Design review of a minibinder against an Acidimicrobiales (4Fe-4S)-binding protein

The target was a (4Fe-4S)-binding protein from an Acidimicrobiales bacterium, possibly a single domain of it. The site combined a patch of strand surface with neighbouring loops and a little helix.

Target sequence: MPTRTYATDDLVVEWYAERCVHVARCLNALPEVFDTRKRPWIQPEHASTEAIIDAVEQCPTGALRYRHADGRPPRPVSETTVAFPVHNGPLVLRGRTQVLAQDGTTFTEEDRLALCRCGNSGNQPFCDNAHRRVAFEARPPTPTTAAESPDDRCPPQDEAFG

Starting binder, 75 residues: GFKFEIKQEKNHIILLIRFGKSEEIKEYRFYDASQFLNFIIQILENTDELGITEKDYEKFRDVAFKYYDEFLKLQ

Modelled complex:
């Protein structure tokens, strides 16, 4: 359940505080709607539905989400999930992703999330900015510039995450 | 009534707070500036439920954001 919701006649913006690390992409994208110094801090009546959706979709952690008031589905995500490690930070995913609990049940299913790489998040498996506090360092992945057909390669499971 | 005190420690914020509908003083600790900001926002958006007058809201907002700005510099 979201921490808070903010609505117009057409759109409900959902905020999950435990997922928000204030990367500020929403503030920068649409300052007339998102401003942490205002009450409420999300004022969706100040921009078009489309502009708000564009801003929400820039949230890297999934702390901001939306649903249409009439129940129609949100814009579809791409069929290919992209994962990229942020420099000395989390693994960010774009694409529909199921996160499973140890017993195999679905813990959550989301289109945008950031996963802890540093091991120190207080909200595992999700990033909570702890990587900055512990000065986490990771080498960037080595590019596959020598590969002839990268689509034909399966990366080594253990070496890709070592 | 509503009362609060904020203390900056070496690596965290301590917030002591009594909500206006309670006799109990609660202690919160924040080791991350983003989590402190999230808590500030939740207080400021639930003032009626928490028994916080508009005058107390304004004072809490101003003091809390001052501590947030300083804590953010240490992160």
């Amino acid at each position: 359940m979201p921490t808070r919701t903010y609505a117009t006649d057409d759109l409900v913006v959902e905020w999950y505080a435990e997922r928000c690390v204030h990367v500020a992409r929403c503030l920068n994208a649409l300052p007339e709607v998102f401003d942490t110094r205002k009450r409420p801090w999300i004022q969706p009546e100040h921009a078009s539905t489309e502009a708000i959706i564009d801003a929400v979709e820039q949230c890297p952690t999934g702390a901001l989400r939306y649903r249409h008031a009439d129940g129609r589905p949100p814009r579809p995500v791409s069929e290919t999930t992209v994962a990229f490690p942020v420099h000395n930070g989390p693994l960010v995913l774009r694409g529909r992703t199921q996160v499973l609990a140890q017993d195999g049940t679905t813990f959550t299913e989301e289109d945008r999330l950031a996963l802890c790489r540093c091991g120190n998040s207080g909200n595992q498996p999700f990033c909570d900015n702890a990587h900055r506090r512990v000065a986490f360092e990771a080498r960037p992945p080595t590019p596959t510039t020598a590969a002839e057909s990268p689509d034909d390669r399966c990366p080594p499971q253990d070496e890709a995450f070592g | 009534g509503f009362k609060f005190e904020i203390k900056q420690e070496k690596n965290h914020i301590i917030l002591l707070i009594r909500f206006g509908k309670s006799e109990e003083i609660k202690e919160y600790r924040f080791y991350d500036a983003s989590q402190f900001l999230n808590f500030i926002i939740q207080i400021l958006e639930n003032t009626d439920e928490l028994g916080i007058t508009e005058k107390d809201y304004e004072k809490f907002r101003d003091v809390a954001f001052k501590y947030y700005d300083e804590f953010l510099k240490l992160q």

The binder's first helix lay across the target's Trp15, His22, Thr36 and Trp41 and reached Arg4 and Tyr6. Its second helix faced the target loop carrying Arg37 and Arg39. All structures and changes in binding described here came from prediction, and none was measured. Every edit was made in the binder, and each candidate was compared with the parent sequence, meaning the best design up to that point.

1. Ser34Tyr/Glu45Asp scored level with the parent sequence. In the first helix, Ser34 had packed against the target's Val21 and hydrogen-bonded to its backbone, whereas tyrosine rested on His22 instead. Asp45, one carbon shorter than glutamate, lost the salt bridge to the target's Arg4 and the packing on Tyr6, but kept hydrogen bonds to Arg4, Tyr6 and the Trp41 backbone. The binder's Gln35 also gained a bond to the backbone of the target's Asp128. Gains and losses may have cancelled, and neither edit was kept.

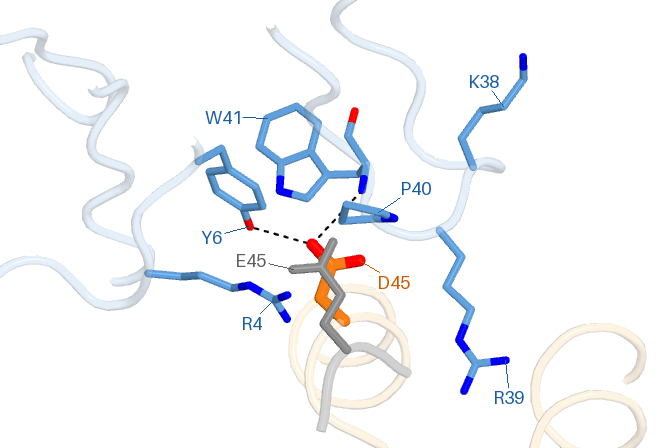
Glu45Asp beside the target's Arg4, Tyr6, Pro40 and Trp41, with the old side chain in gray, the new one in orange and target residues in blue. These views use one predicted model apiece and draw its polar contacts as dashes; a bond that most other predictions lack is treated as absent in the text.

2. Leu37Val/Glu45Thr fell far below the parent sequence. Leu37 had packed against the target's His22 and Thr36, and Glu45 had anchored the helix at Arg4, Tyr6 and Trp41. The candidate could not be placed on the target with confidence. Both replacements are shorter and branch close to the backbone, which suits a helix poorly, and threonine also lacks the acidic charge. Either could have been responsible, and both were dropped.

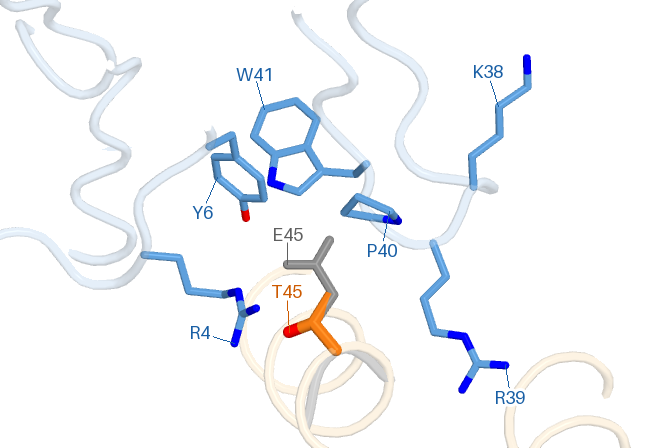
Glu45Thr laid onto the earlier design's pose, near the target's Arg4, Tyr6, Pro40 and Trp41.

3. Gln42Arg/Tyr57Asp also scored far below the parent sequence and was discarded. Gln42 had rested on the target's Thr3 and Trp15, while Tyr57, in the second helix, had packed against Arg39. No reliable binding arrangement emerged. Plausibly, the added positive charge was unwelcome on this arginine-rich surface, or aspartate could not replace the broad face of an aromatic ring.

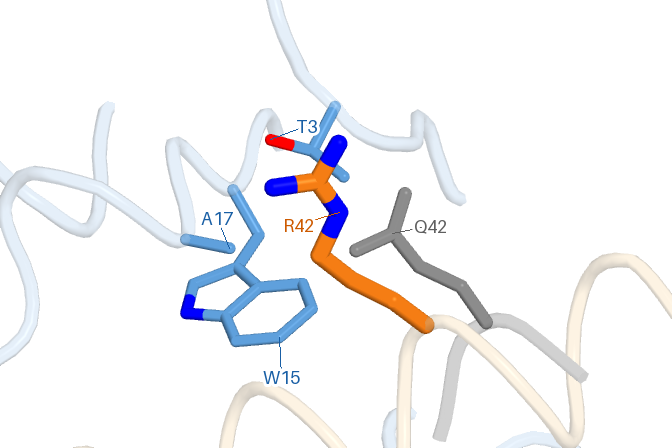
Gln42Arg beside the target's Thr3, Trp15 and Ala17.

4. Ile41Leu/Glu45Asp came out above the parent sequence and took its place. Leu41 packed against the same target residues as isoleucine had: Trp15, Thr36 and Trp41. Asp45 again kept its hydrogen bonds while giving up the Arg4 salt bridge and the Tyr6 packing. Contact with the target's Ala17 passed from the binder's Asn38 to Gln42, and Asn46 lost its bond to Arg4. These changes did not explain the gain. Leucine favors helices and may have fitted the aromatic patch better, but neither edit was tested alone.

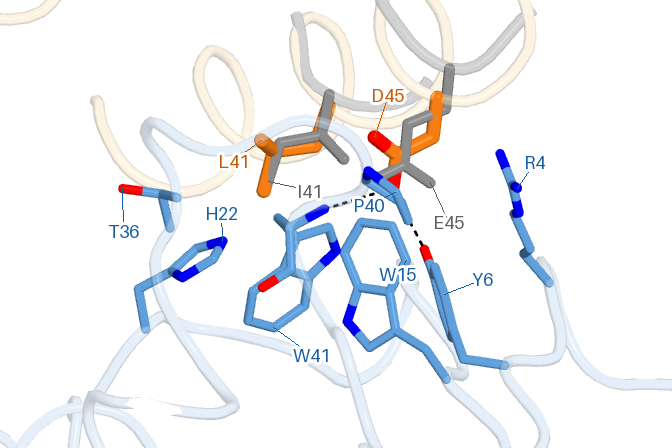
Ile41Leu and Glu45Asp among the target's Arg4, Tyr6, Trp15, Thr36 and Trp41.

5. Arg29Ile/Ser34Gly left the score essentially unchanged. Position 29, in the binder's third strand, had no lasting contact with the target in either form. Glycine gave up Ser34's hydrogen bond and packing at the target's Val21 and only grazed His22. Together with candidate 1, this suggested that the serine's contacts were dispensable. The parent sequence stayed as it was.

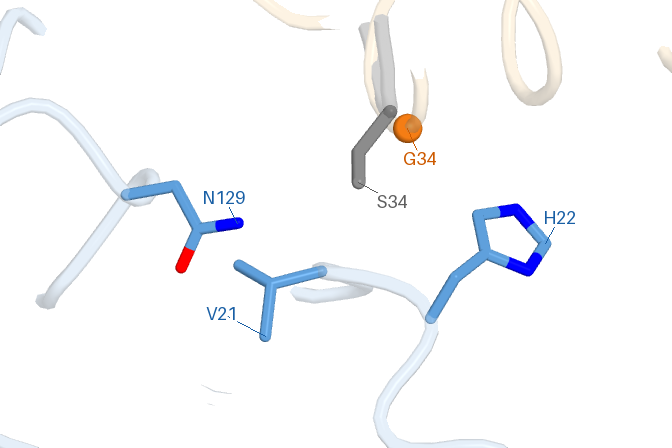
Ser34Gly near the target's Val21, His22 and Asn129.

6. Lys7Ile scored about even with the parent sequence and was not adopted. Neither side chain at this position in the first strand engaged the target consistently. Isoleucine generally suits strands, but away from the interface it brought no predicted benefit to binding.

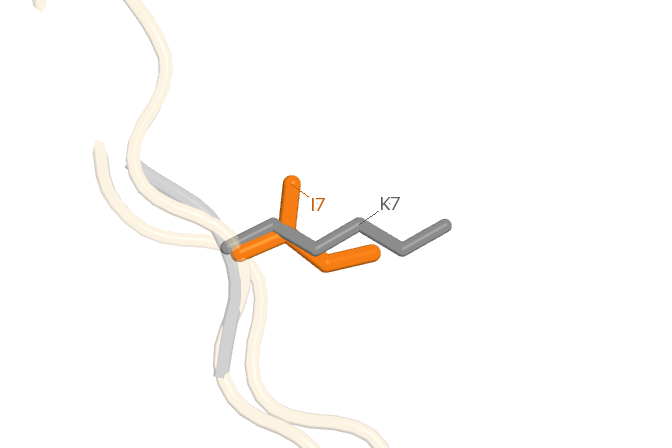
Lys7Ile, with no target residue close enough to be drawn.

7. With Gln42Ile/Asp48Glu, the score landed neither clearly above nor below that of the parent sequence. Ile42 kept the packing on the target's Thr3 and Trp15, while contact with Ala17 returned to the binder's Asn38. Position 48, at the end of the first helix, stayed acidic and made no persistent contact before or after. The pair was tolerated but not carried forward.

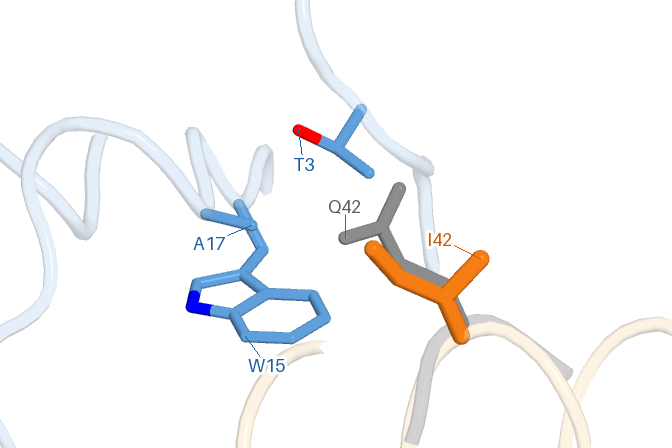
Gln42Ile next to the target's Thr3, Trp15 and Ala17.

8. Tyr31Phe/Leu37Met dropped far below the parent sequence and was set aside. In the loop before the first helix, Phe31 packed on the target's Arg133, which tyrosine had only brushed. Met37 kept contact with the target's His22 but lost Thr36, which the binder's Phe65 now touched, and the salt bridge from the binder's Asp69 to Arg37 disappeared. Flexible methionine may have supported this part of the interface less well than leucine. Both candidates that replaced Leu37 had fared badly, though each carried a second edit.

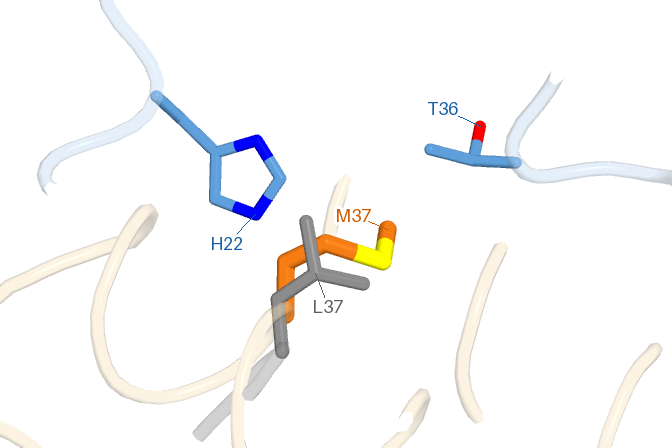
Leu37Met beside the target's His22 and Thr36.

9. Tyr28His/Thr47Ser scored above the parent sequence, and both edits were carried forward. Position 28, in the third strand, made no regular target contact before or after. Ser47 preserved threonine's hydrogen bond to the target's Arg39. Elsewhere, the binder's Asn38 regained its packing on Ala17, and Asn46 its hydrogen bond to Arg4. Losing a methyl group may have let the helix end settle more closely, although an indirect effect of His28 could not be excluded.

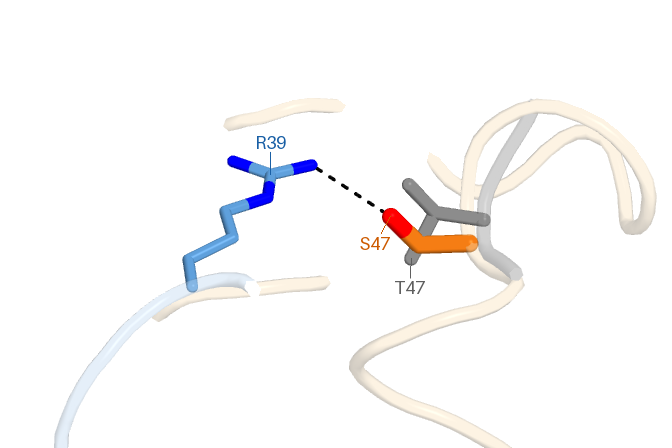
Thr47Ser beside the target's Arg39.

10. Gln35Met, on its own, put the candidate far below the parent sequence. Near the start of the first helix, Gln35 had hydrogen-bonded to the backbone of the target's Cys20. Methionine is similar in length but lacks the amide, and it found no stable contact. The position therefore appeared to need a polar group that could reach the target's backbone, and glutamine stayed.

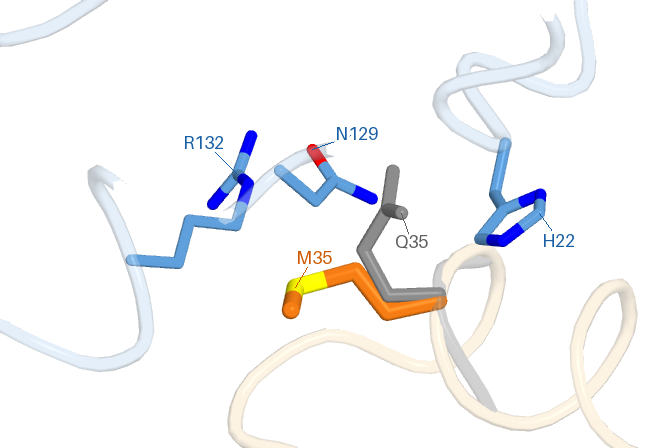
Gln35Met, with the old binder laid onto the new pose, near the target's His22, Asn129 and Arg132.

11. Asp48Asn scored far below the parent sequence and was not kept. Asp48 had made only glancing contact with the target's Arg39, yet with asparagine the model found no dependable placement for the binder. Because the edit preserved size and removed charge, electrostatic attraction to that arginine was a likely factor. The tolerance of glutamate in candidate 7 fitted this reading.

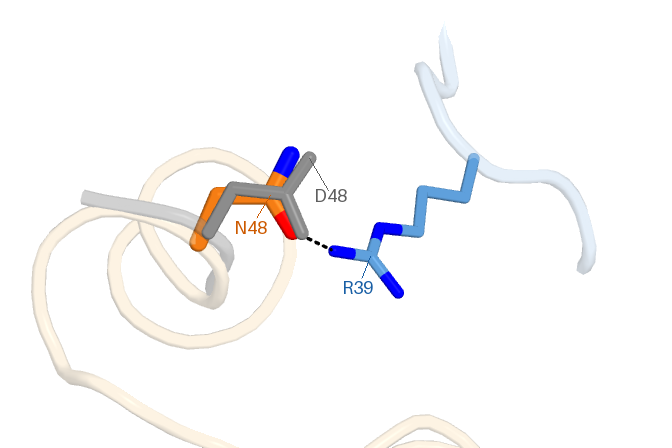
Asp48Asn near the target's Arg39.

12. Gln35Leu/Phe65Tyr finished below the parent sequence, which remained in place. Leu35 traded the hydrogen bond to the target's Cys20 backbone for packing on Asp128. In the second helix, Tyr65 still packed on the target's Arg37 and added a bond to the Thr36 backbone. The binder's Asn38 gained packing on Cys20, but Ser34 lost contact with His22, and Asn46 with Arg4. Candidate 10 pointed to the missing amide as the likely cost, while the tyrosine's own contribution remained unknown.

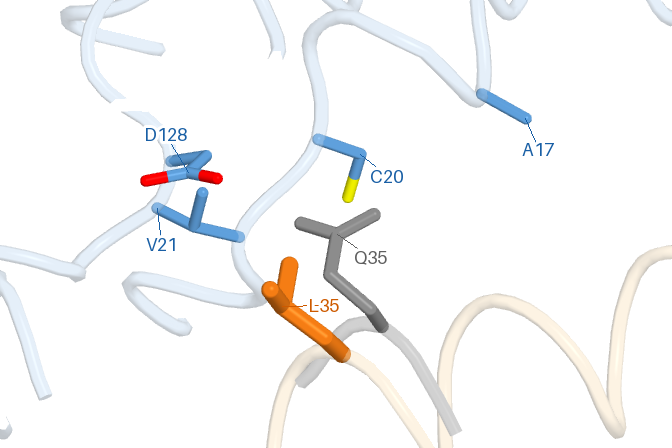
Gln35Leu among the target's Ala17, Cys20, Val21 and Asp128.

13. The score for Glu54Ser/Gln75Lys was far below that of the parent sequence. Glu54, in the second helix, had formed a salt bridge with the target's Arg39, and the terminal Gln75 had just skimmed Arg132. The candidate's position on the target was uncertain. Removing an acid beside one arginine and adding a base near another could each have weakened the predicted attraction. Neither edit was retained.

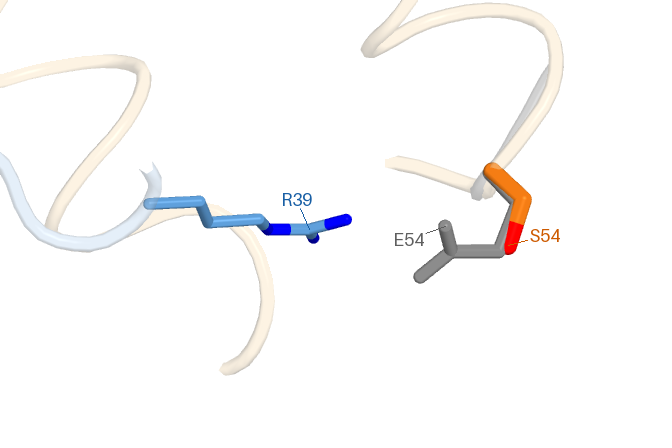
Glu54Ser laid onto the earlier design's pose, near the target's Arg39.

14. Gln42Ile, this time alone, lifted the score above the parent sequence and was adopted. Isoleucine packed on the target's Thr3 and Trp15 and let go of Ala17, while the binder's Glu49 gained a salt bridge to Arg4. A nonpolar side chain probably suited the tryptophan ring better than an amide did. In candidate 7, Asp48Glu may have masked the benefit, or the benefit may have depended on the edits accepted since.

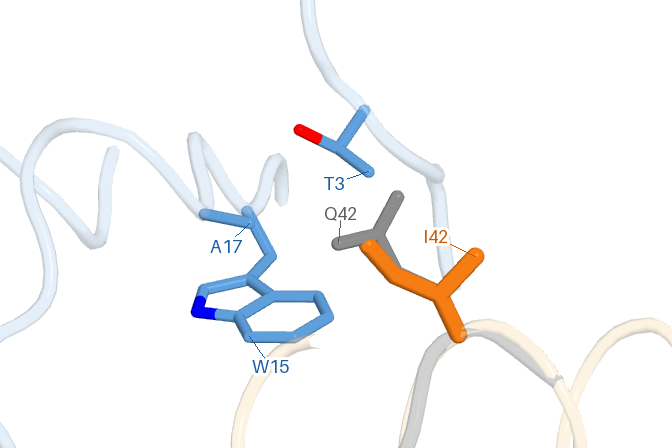
Gln42Ile with the target's Thr3, Trp15 and Ala17.

15. Ser34Glu/Gln35Ser ended far below the parent sequence and was rejected. Ser34 had bonded to the backbone of the target's Val21, and Gln35, in this parent, to that of Asp128. No convincing complex was predicted. Serine at 35 was probably too short to reach, in keeping with the earlier losses on replacing glutamine. Position 34 had accepted tyrosine and glycine, but a negative charge there remained a possible cause too.

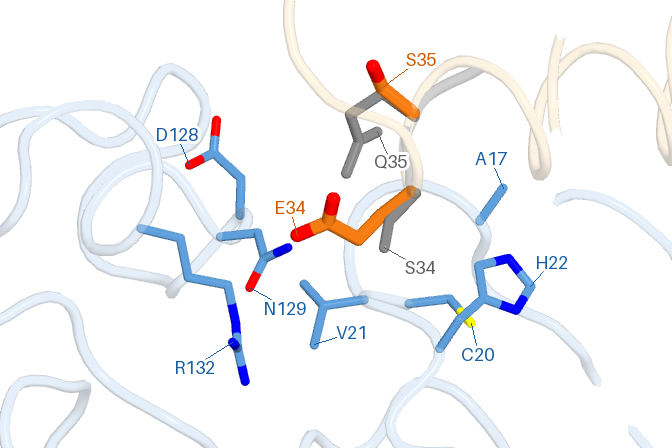
Ser34Glu and Gln35Ser laid onto the earlier design's pose, near the target's Cys20, Val21, His22 and Asp128.

16. Asn38Leu/Glu54Leu scored far below the parent sequence, so neither edit survived. Asn38 had hydrogen-bonded to the target's His22 and to the backbones of Ala17 and Cys20, while packing on Trp15 and Ala17. Glu54 had paired with the target's Arg39. Leucine side chains can supply neither hydrogen bonds nor charge, and the modelled arrangement became unreliable. Either loss might have been enough.

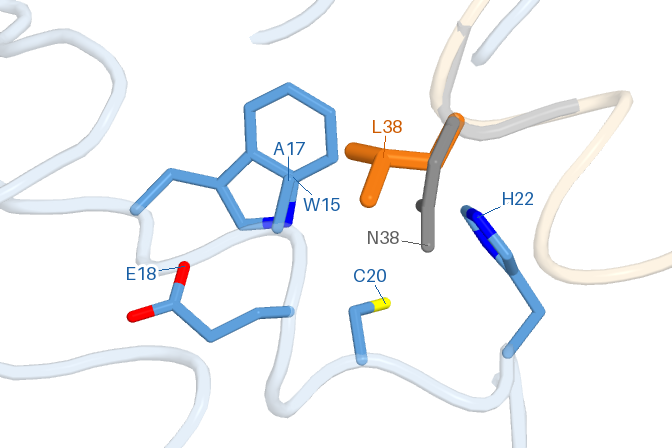
Asn38Leu laid onto the earlier design's pose, among the target's Trp15, Ala17, Cys20 and His22.

17. Leu41Arg sank far below the parent sequence, and leucine stayed. Leu41 had sat against the target's Trp15, Thr36 and Trp41, and with arginine the binder had no well-defined place on the target. Since both isoleucine and leucine had been accommodated, the likely problem was forcing a long, charged side chain into a largely nonpolar patch.

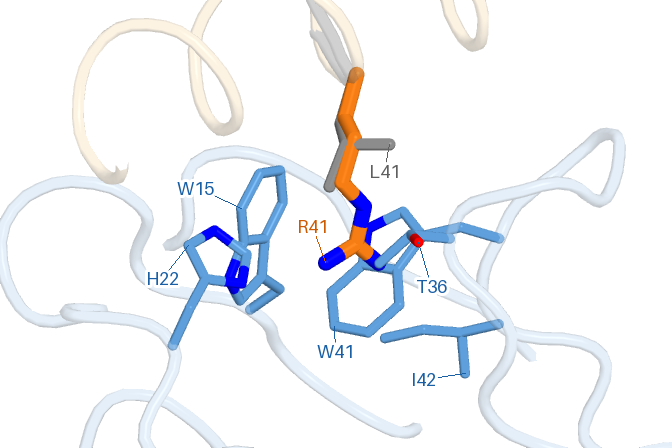
Leu41Arg laid onto the earlier design's pose, among the target's Trp15, His22, Thr36 and Trp41.

The best design was candidate 14, which carried Tyr28His/Ile41Leu/Gln42Ile/Glu45Asp/Thr47Ser relative to the start. It scored far above the starting binder, and its interface was predicted with confidence.

Final binder: GFKFEIKQEKNHIILLIRFGKSEEIKEHRFYDASQFLNFILIILDNSDELGITEKDYEKFRDVAFKYYDEFLKLQ

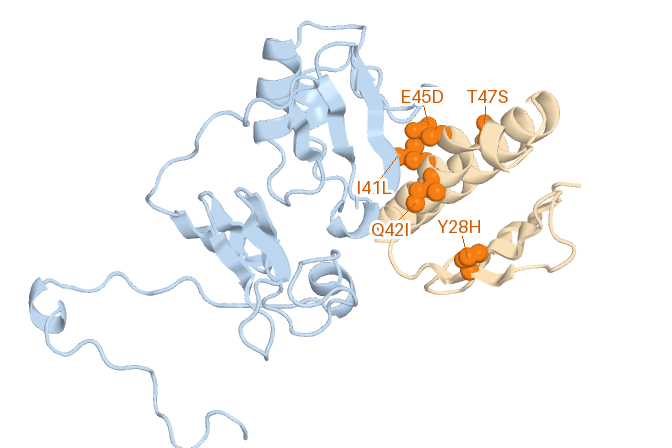
The whole final complex, with the target in pale blue, the binder in pale orange and the side chains that differ from the start as orange spheres.

The predictions favored a first helix with a nonpolar centre: the binder's Leu41 against the target's Trp15, Thr36 and Trp41, Ile42 against Thr3 and Trp15, and Leu37 against His22. Beside it, they favored amides, with the binder's Gln35 reaching the target's backbone at Cys20 or Asp128, and Asn38 bonding to Ala17, Cys20 and His22. The evidence was firmest for positions 35, 41 and 42, which were edited alone, while positions 37 and 38 changed only in pairs.

Around this centre, the predictions favored acids and hydrogen-bonding groups facing the target's arginines. In the final model, the binder's Asp45, Asn46 and Glu49 engaged Arg4, with Asp45 also bonding to Tyr6 and the Trp41 backbone. The binder's Ser47, Asp48, Glu54 and Tyr57 gathered around Arg39, and its Phe65 and Asp69 met Arg37. Binder positions 7, 29 and 34 appeared more permissive. The changes to avoid, on these predictions, were arginine in the nonpolar centre, loss of the amide at 35 and loss of the charge at 48, along with, less certainly, replacement of Leu37, Asn38 or Glu54.